# Antibody Fv design against a cupin type-2 domain-containing protein

The target is a cupin type-2 domain-containing protein from unclassified Candidatus Bathyarchaeota.

Target sequence: MDTEEMTMFEGVWGEMHVEYDIFKKRFDVTPLLKGLPNDRDPCPHWGIVLKGQVTMMVGGKKEIVKAGDAYYAPPGHSGIFEAGTELWEFSPNDKLKKSMEVMMRNMEAMSKKK

Starting Fv, numbered sequentially along each chain: VH: QVQLVQSGAEVKKPGASVKVSCKASGYNFKYHPLHWVRQAPGQGLEWMGETYIIFNFDTYNEKFKGKATMTRDTSTSTAYMELSSLRSEDTAVYYCTILGLYYKALVYWGQGTLVTVSS VL: DIVMTQTPLSLSVTPGQPASISCRSSQSLYDEYWGTYLEWYLQKPGQSPKLLIYKVSNRFSGVPDRFSGSGSGTDFTLKISRVEAEDVGVYYCFQSQYSIPTFGQGTKLEIK

All structures and binding effects here are a model's predictions, and none has been measured.

## The heavy-chain loops and light-chain Y33

Bottom line on heavy-chain N56G: predicted binding is about the same. Asparagine only grazes target E10, as does glycine, so this CDR-H2 side chain seems to contribute little. The starting design remains the reference, the best design so far, on which each trial builds.

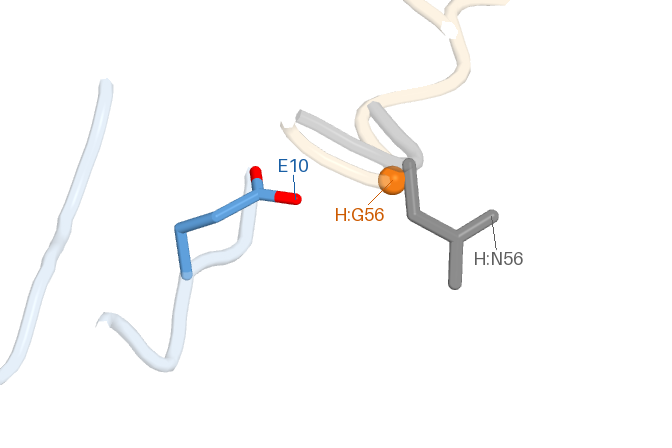
Heavy-chain N56G near target E10, with the old side chain gray, the new one orange and target residues blue. The close-ups each come from a single predicted structure, whose polar contacts are dashed; the text goes by what most predictions agree on, which may be fewer bonds.

For binding to the target, heavy-chain L101I/light-chain Y33R is predicted to be very harmful. In the reference, L101 in CDR-H3 lies against target E101, M104 and R105, and Y33 in CDR-L1 against target P42 and P75. The variant cannot be placed reliably on the target, so neither substitution can be singled out. Both are dropped.

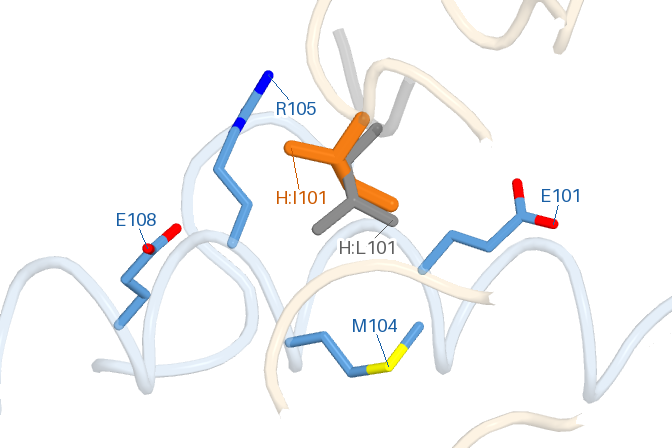
Heavy-chain L101I with target E101, M104, R105 and E108.

Once heavy-chain K104S is introduced, the Fv becomes a tighter binder in the model. The CDR-H3 lysine hydrogen-bonds to the backbone of target K98, whereas serine bonds to target E101, which heavy-chain Y52 lets go. A short, neutral side chain may suit a helix already carrying target K97, K98 and R105 better than another positive charge does. This variant becomes the reference.

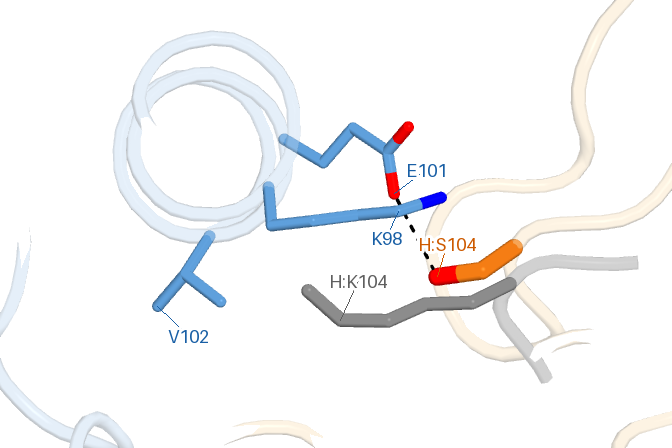
Heavy-chain K104S with target K98, E101 and V102.

## CDR-H1 and the target helix

Heavy-chain Y31W appears to impair predicted binding. Tyrosine rests on target M107, E108 and S111. Tryptophan keeps M107 and E108 but loses S111, and heavy-chain I54 comes away from target M104. The larger ring may shift the loops on the helix, and Y31 stays.

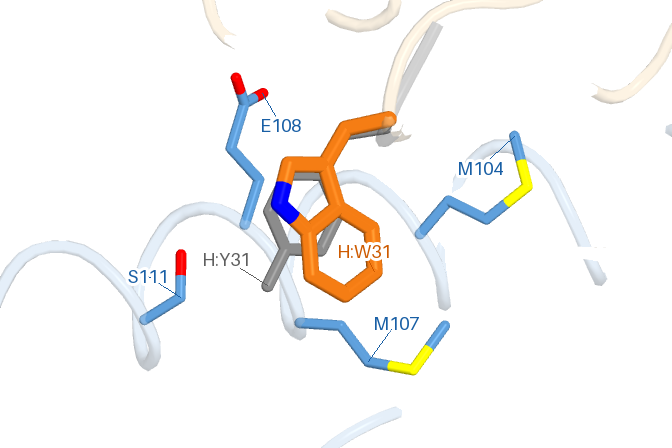
Heavy-chain Y31W with target M104, M107, E108 and S111.

Here is the call for heavy-chain Y31H/Y102F: predicted binding is sharply down. Histidine merely brushes the helix that Y31 packs against, and F102 in CDR-H3 largely gives up the tyrosine's contact with target R105. Heavy-chain H32 and I54 also lose packing on target E108 and M104, respectively. The looser fit probably explains the drop, though the two substitutions cannot be separated. Neither is kept.

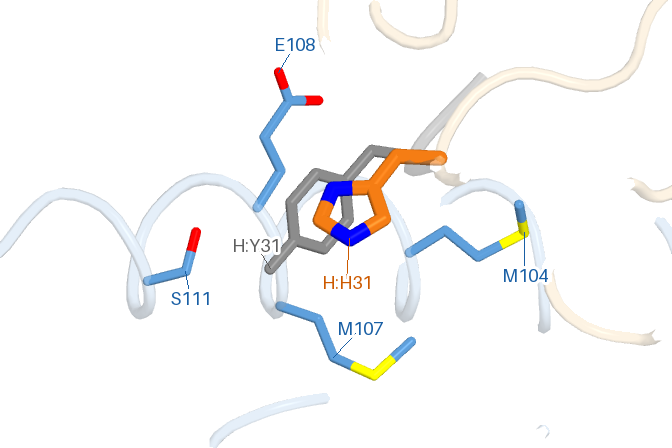
Heavy-chain Y31H with target M104, M107, E108 and S111.

## The light-chain edge

The light-chain S99Y variant's affinity is estimated to be close to that of the reference. In CDR-L3, tyrosine trades serine's hydrogen bond to target N93 for packing on N93 and V12, while the backbone hydrogen bond to target K97 survives. The exchange seems even, and S99 stays.

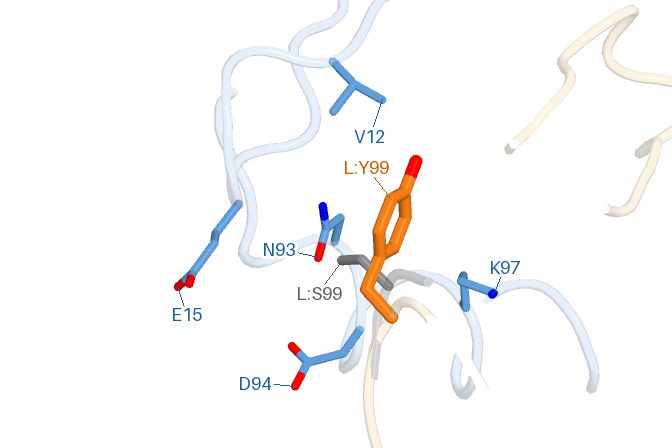
Light-chain S99Y with target V12, E15, N93, D94 and K97.

Bottom line on light-chain Y33V: predicted binding is essentially unaffected. Valine sits against target P42 as tyrosine does, suggesting that this proline needs no aromatic partner. The reference is unchanged.

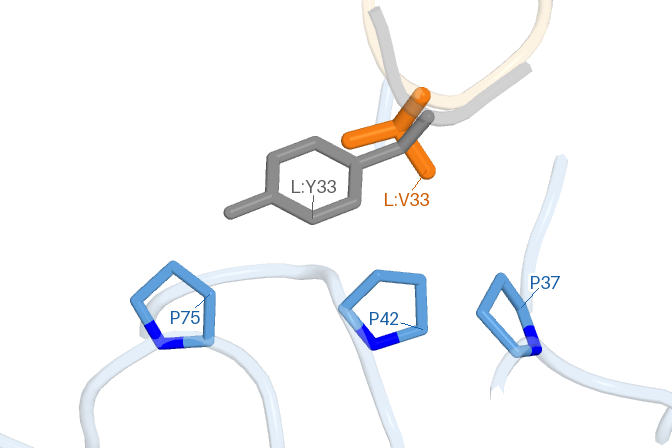
Light-chain Y33V with target P37, P42 and P75.

## The target strands and M104

For binding to the target, heavy-chain F57R is predicted to be inconsequential. The CDR-H2 phenylalanine covers target E10, G11, V12 and H17. Arginine forms a salt bridge with E10 and a hydrogen bond to H17, but leaves G11 and V12. The polar gains may simply offset the lost packing, and the substitution is not adopted.

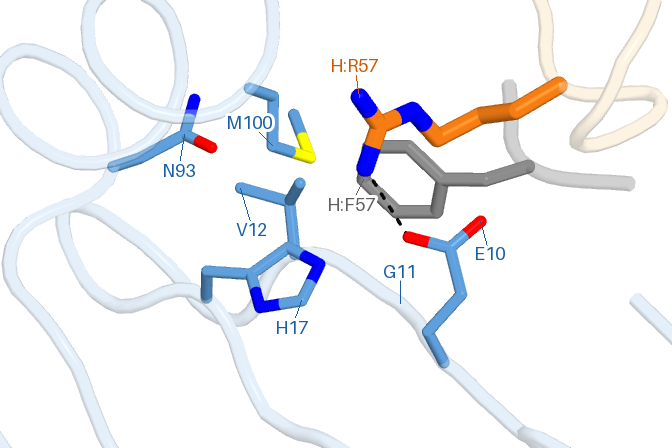
Heavy-chain F57R with target E10, G11, V12, H17, N93 and M100.

Once heavy-chain P33F is introduced, the modelled Fv becomes a much weaker binder. The CDR-H1 proline packs on target M104. Phenylalanine also reaches target M100 and E101, but heavy-chain Y52 loses M104 and heavy-chain L101 loses target E101. The ring probably crowds out its neighbours, so P33 stays.

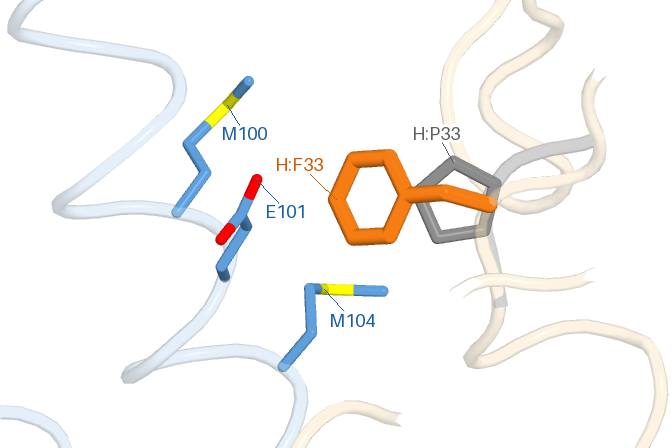
Heavy-chain P33F with target M100, E101 and M104.

Heavy-chain F57L appears to improve predicted binding. Leucine keeps target E10 and G11 while giving up the ring's contacts with V12 and H17. The contacts alone do not explain the gain, though a smaller hydrophobic group may settle more easily against the strand. L57 joins the reference.

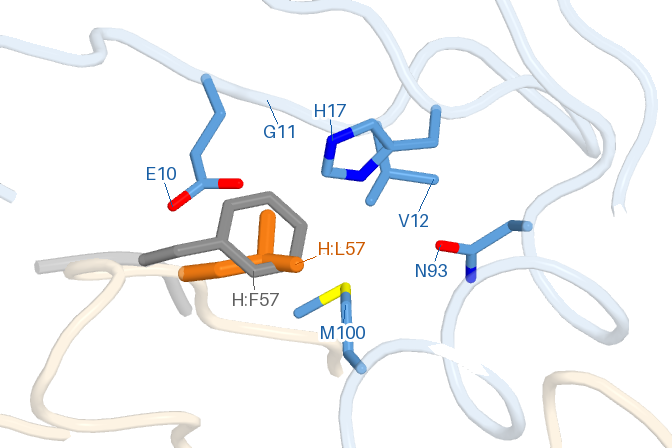
Heavy-chain F57L with target E10, G11, V12, H17, N93 and M100.

## Around target K98 and E10

Here is the call for light-chain W34F: predicted binding is up. Both rings at this CDR-L1 position pack on target P42, K95 and K98, with phenylalanine touching target S99 in place of C43. The backbone hydrogen bond to K98 passes from light-chain S96 to Q97. The smaller ring may fit better between the target's loop and helix, and F34 is carried forward.

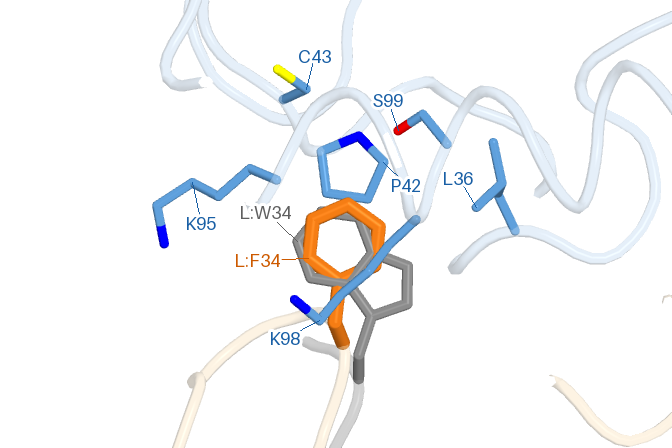
Light-chain W34F with target L36, P42, C43, K95, K98 and S99.

The heavy-chain F55H/light-chain Y37F variant's affinity is estimated to be higher than that of the reference. In CDR-H2, histidine loses target M8 but retains packing on M1, E10, M100 and M104, and adds a hydrogen bond to E10. In CDR-L1, F37 lies against target K98 just as tyrosine does. The new hydrogen bond is a plausible contributor, but neither substitution is tested alone. Both enter the reference.

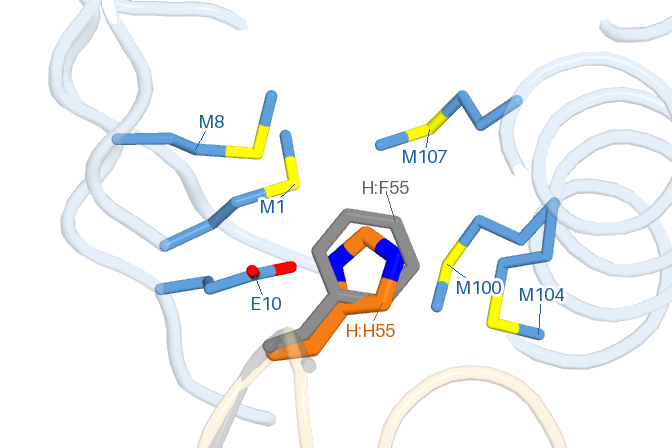
Heavy-chain F55H with target M1, M8, E10, M100, M104 and M107.

Bottom line on heavy-chain L57S: poorer predicted binding. Leucine, now resting on target G11 and V12, gives way to a serine that contacts and hydrogen-bonds to target E10, and heavy-chain H55 slips off target M104. Together with the arginine and phenylalanine results, this suggests that moderate hydrophobic bulk serves better here than a polar bond to E10. L57 stays.

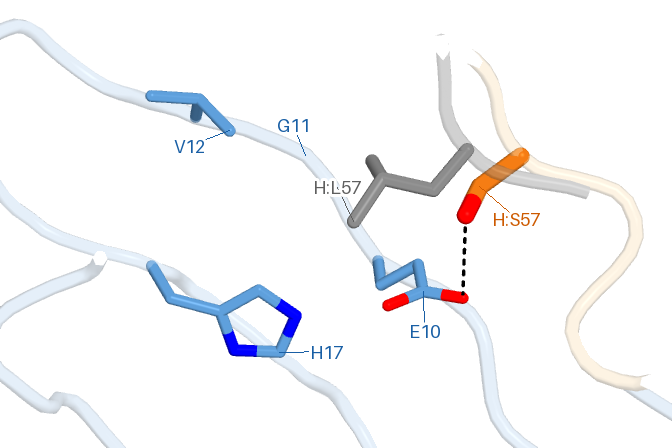
Heavy-chain L57S with target E10, G11, V12 and H17.

## The methionine face of the helix

For binding to the target, heavy-chain P33L is predicted to be harmful. Leucine touches target M104 as proline does, but heavy-chain I54 and H55 both lose that methionine. As with phenylalanine, a larger side chain seems to disturb the surrounding packing, and proline may also help shape the loop. It is retained.

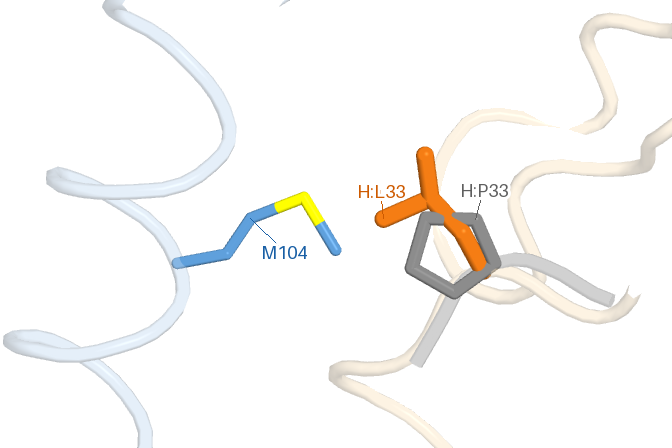
Heavy-chain P33L with target M104.

Once heavy-chain Y52K is introduced, the Fv is expected to become a far weaker binder. The CDR-H2 tyrosine spans target K97, M100 and M104, while lysine hardly reaches K97. Heavy-chain P33 and H55 lose target M104 as well. A flexible positive side chain is likely a poor substitute for a ring beside methionines and another lysine. Y52 stays.

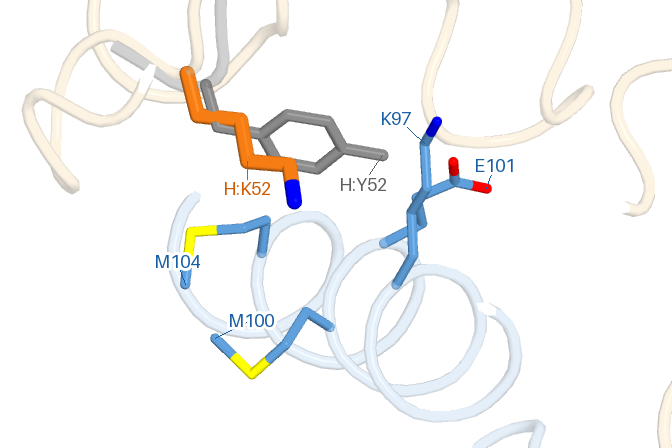
Heavy-chain Y52K with target K97, M100, E101 and M104.

## The rim of the interface

Light-chain Y33W appears to have little effect on predicted binding. Tryptophan adds target P37 to the tyrosine's contacts with P42 and P75. Since valine is also neutral here, the extent of packing on these prolines seems unimportant. The reference keeps Y33.

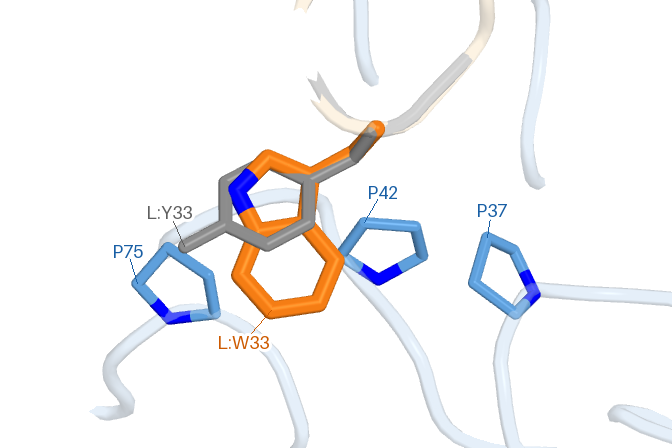
Light-chain Y33W with target P37, P42 and P75.

Here is the call for heavy-chain Y102R: predicted binding is flat. Tyrosine packs on target R105, which the new arginine scarcely meets. That contact seems dispensable, hinting that Y31H drives the loss in Y31H/Y102F, without proving it. Y102R is not adopted.

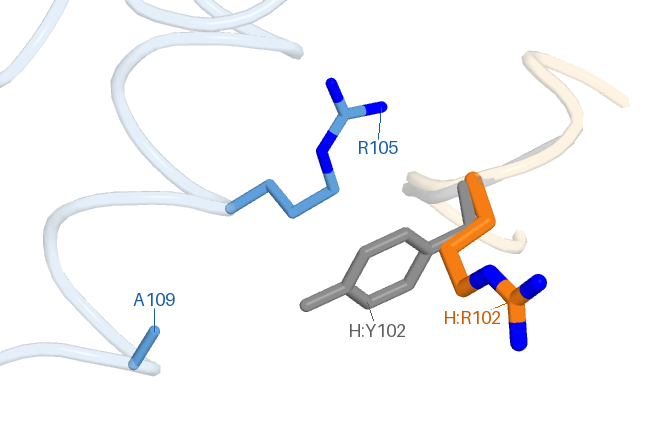
Heavy-chain Y102R with target R105 and A109.

## The whole interface

The best design carries heavy-chain F55H/F57L/K104S and light-chain W34F/Y37F. It is predicted to bind far better than the starting Fv, with a confidently modelled interface.

Final sequence: VH: QVQLVQSGAEVKKPGASVKVSCKASGYNFKYHPLHWVRQAPGQGLEWMGETYIIHNLDTYNEKFKGKATMTRDTSTSTAYMELSSLRSEDTAVYYCTILGLYYSALVYWGQGTLVTVSS VL: DIVMTQTPLSLSVTPGQPASISCRSSQSLYDEYFGTFLEWYLQKPGQSPKLLIYKVSNRFSGVPDRFSGSGSGTDFTLKISRVEAEDVGVYYCFQSQYSIPTFGQGTKLEIK

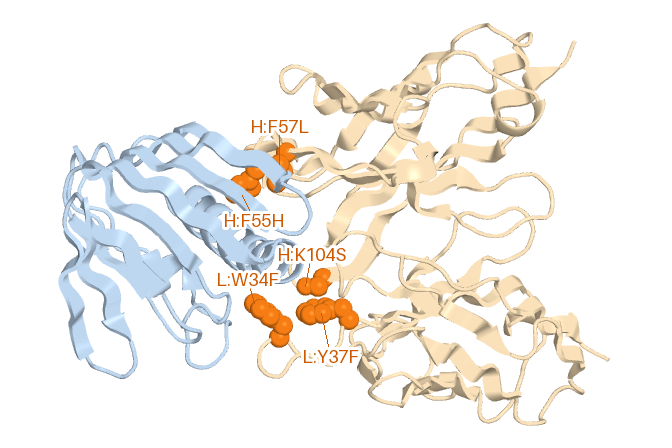
The final complex, with the target pale blue, the Fv pale orange and side chains that differ from the start as orange spheres.

## What the predictions favor

The predictions favor close packing on the target helix from K97 to S111, centred on M104. Heavy-chain Y52 and P33 meet that methionine, supported by I54, H55 and L101, while Y31 covers the helix farther along. Lysine at heavy-chain 52, larger residues at 33 and tryptophan at 31 are best avoided, and each pulls neighbouring residues off M104.

Along the target strand, the model prefers a medium hydrophobic residue, leucine, at heavy-chain 57. Serine at heavy-chain 104 is favored as a small partner for target E101, and phenylalanine over tryptophan at light-chain 34, beside target P42 and K98. Heavy-chain H55, bonded to target E10, and light-chain F37, against target K98, are supported only as a pair.

Salt bridges from heavy-chain E50 to target K97 and from light-chain D31 to target K95 appear in both the starting and final models, but are never varied. Heavy-chain 56 and 102 and light-chain 33 and 99 tolerate the single substitutions tried, without predicted gain, although heavy-chain L101I/light-chain Y33R is strongly disfavored. Overall, the predictions reward side chains sized to preserve their neighbours' packing more than added bulk or charge.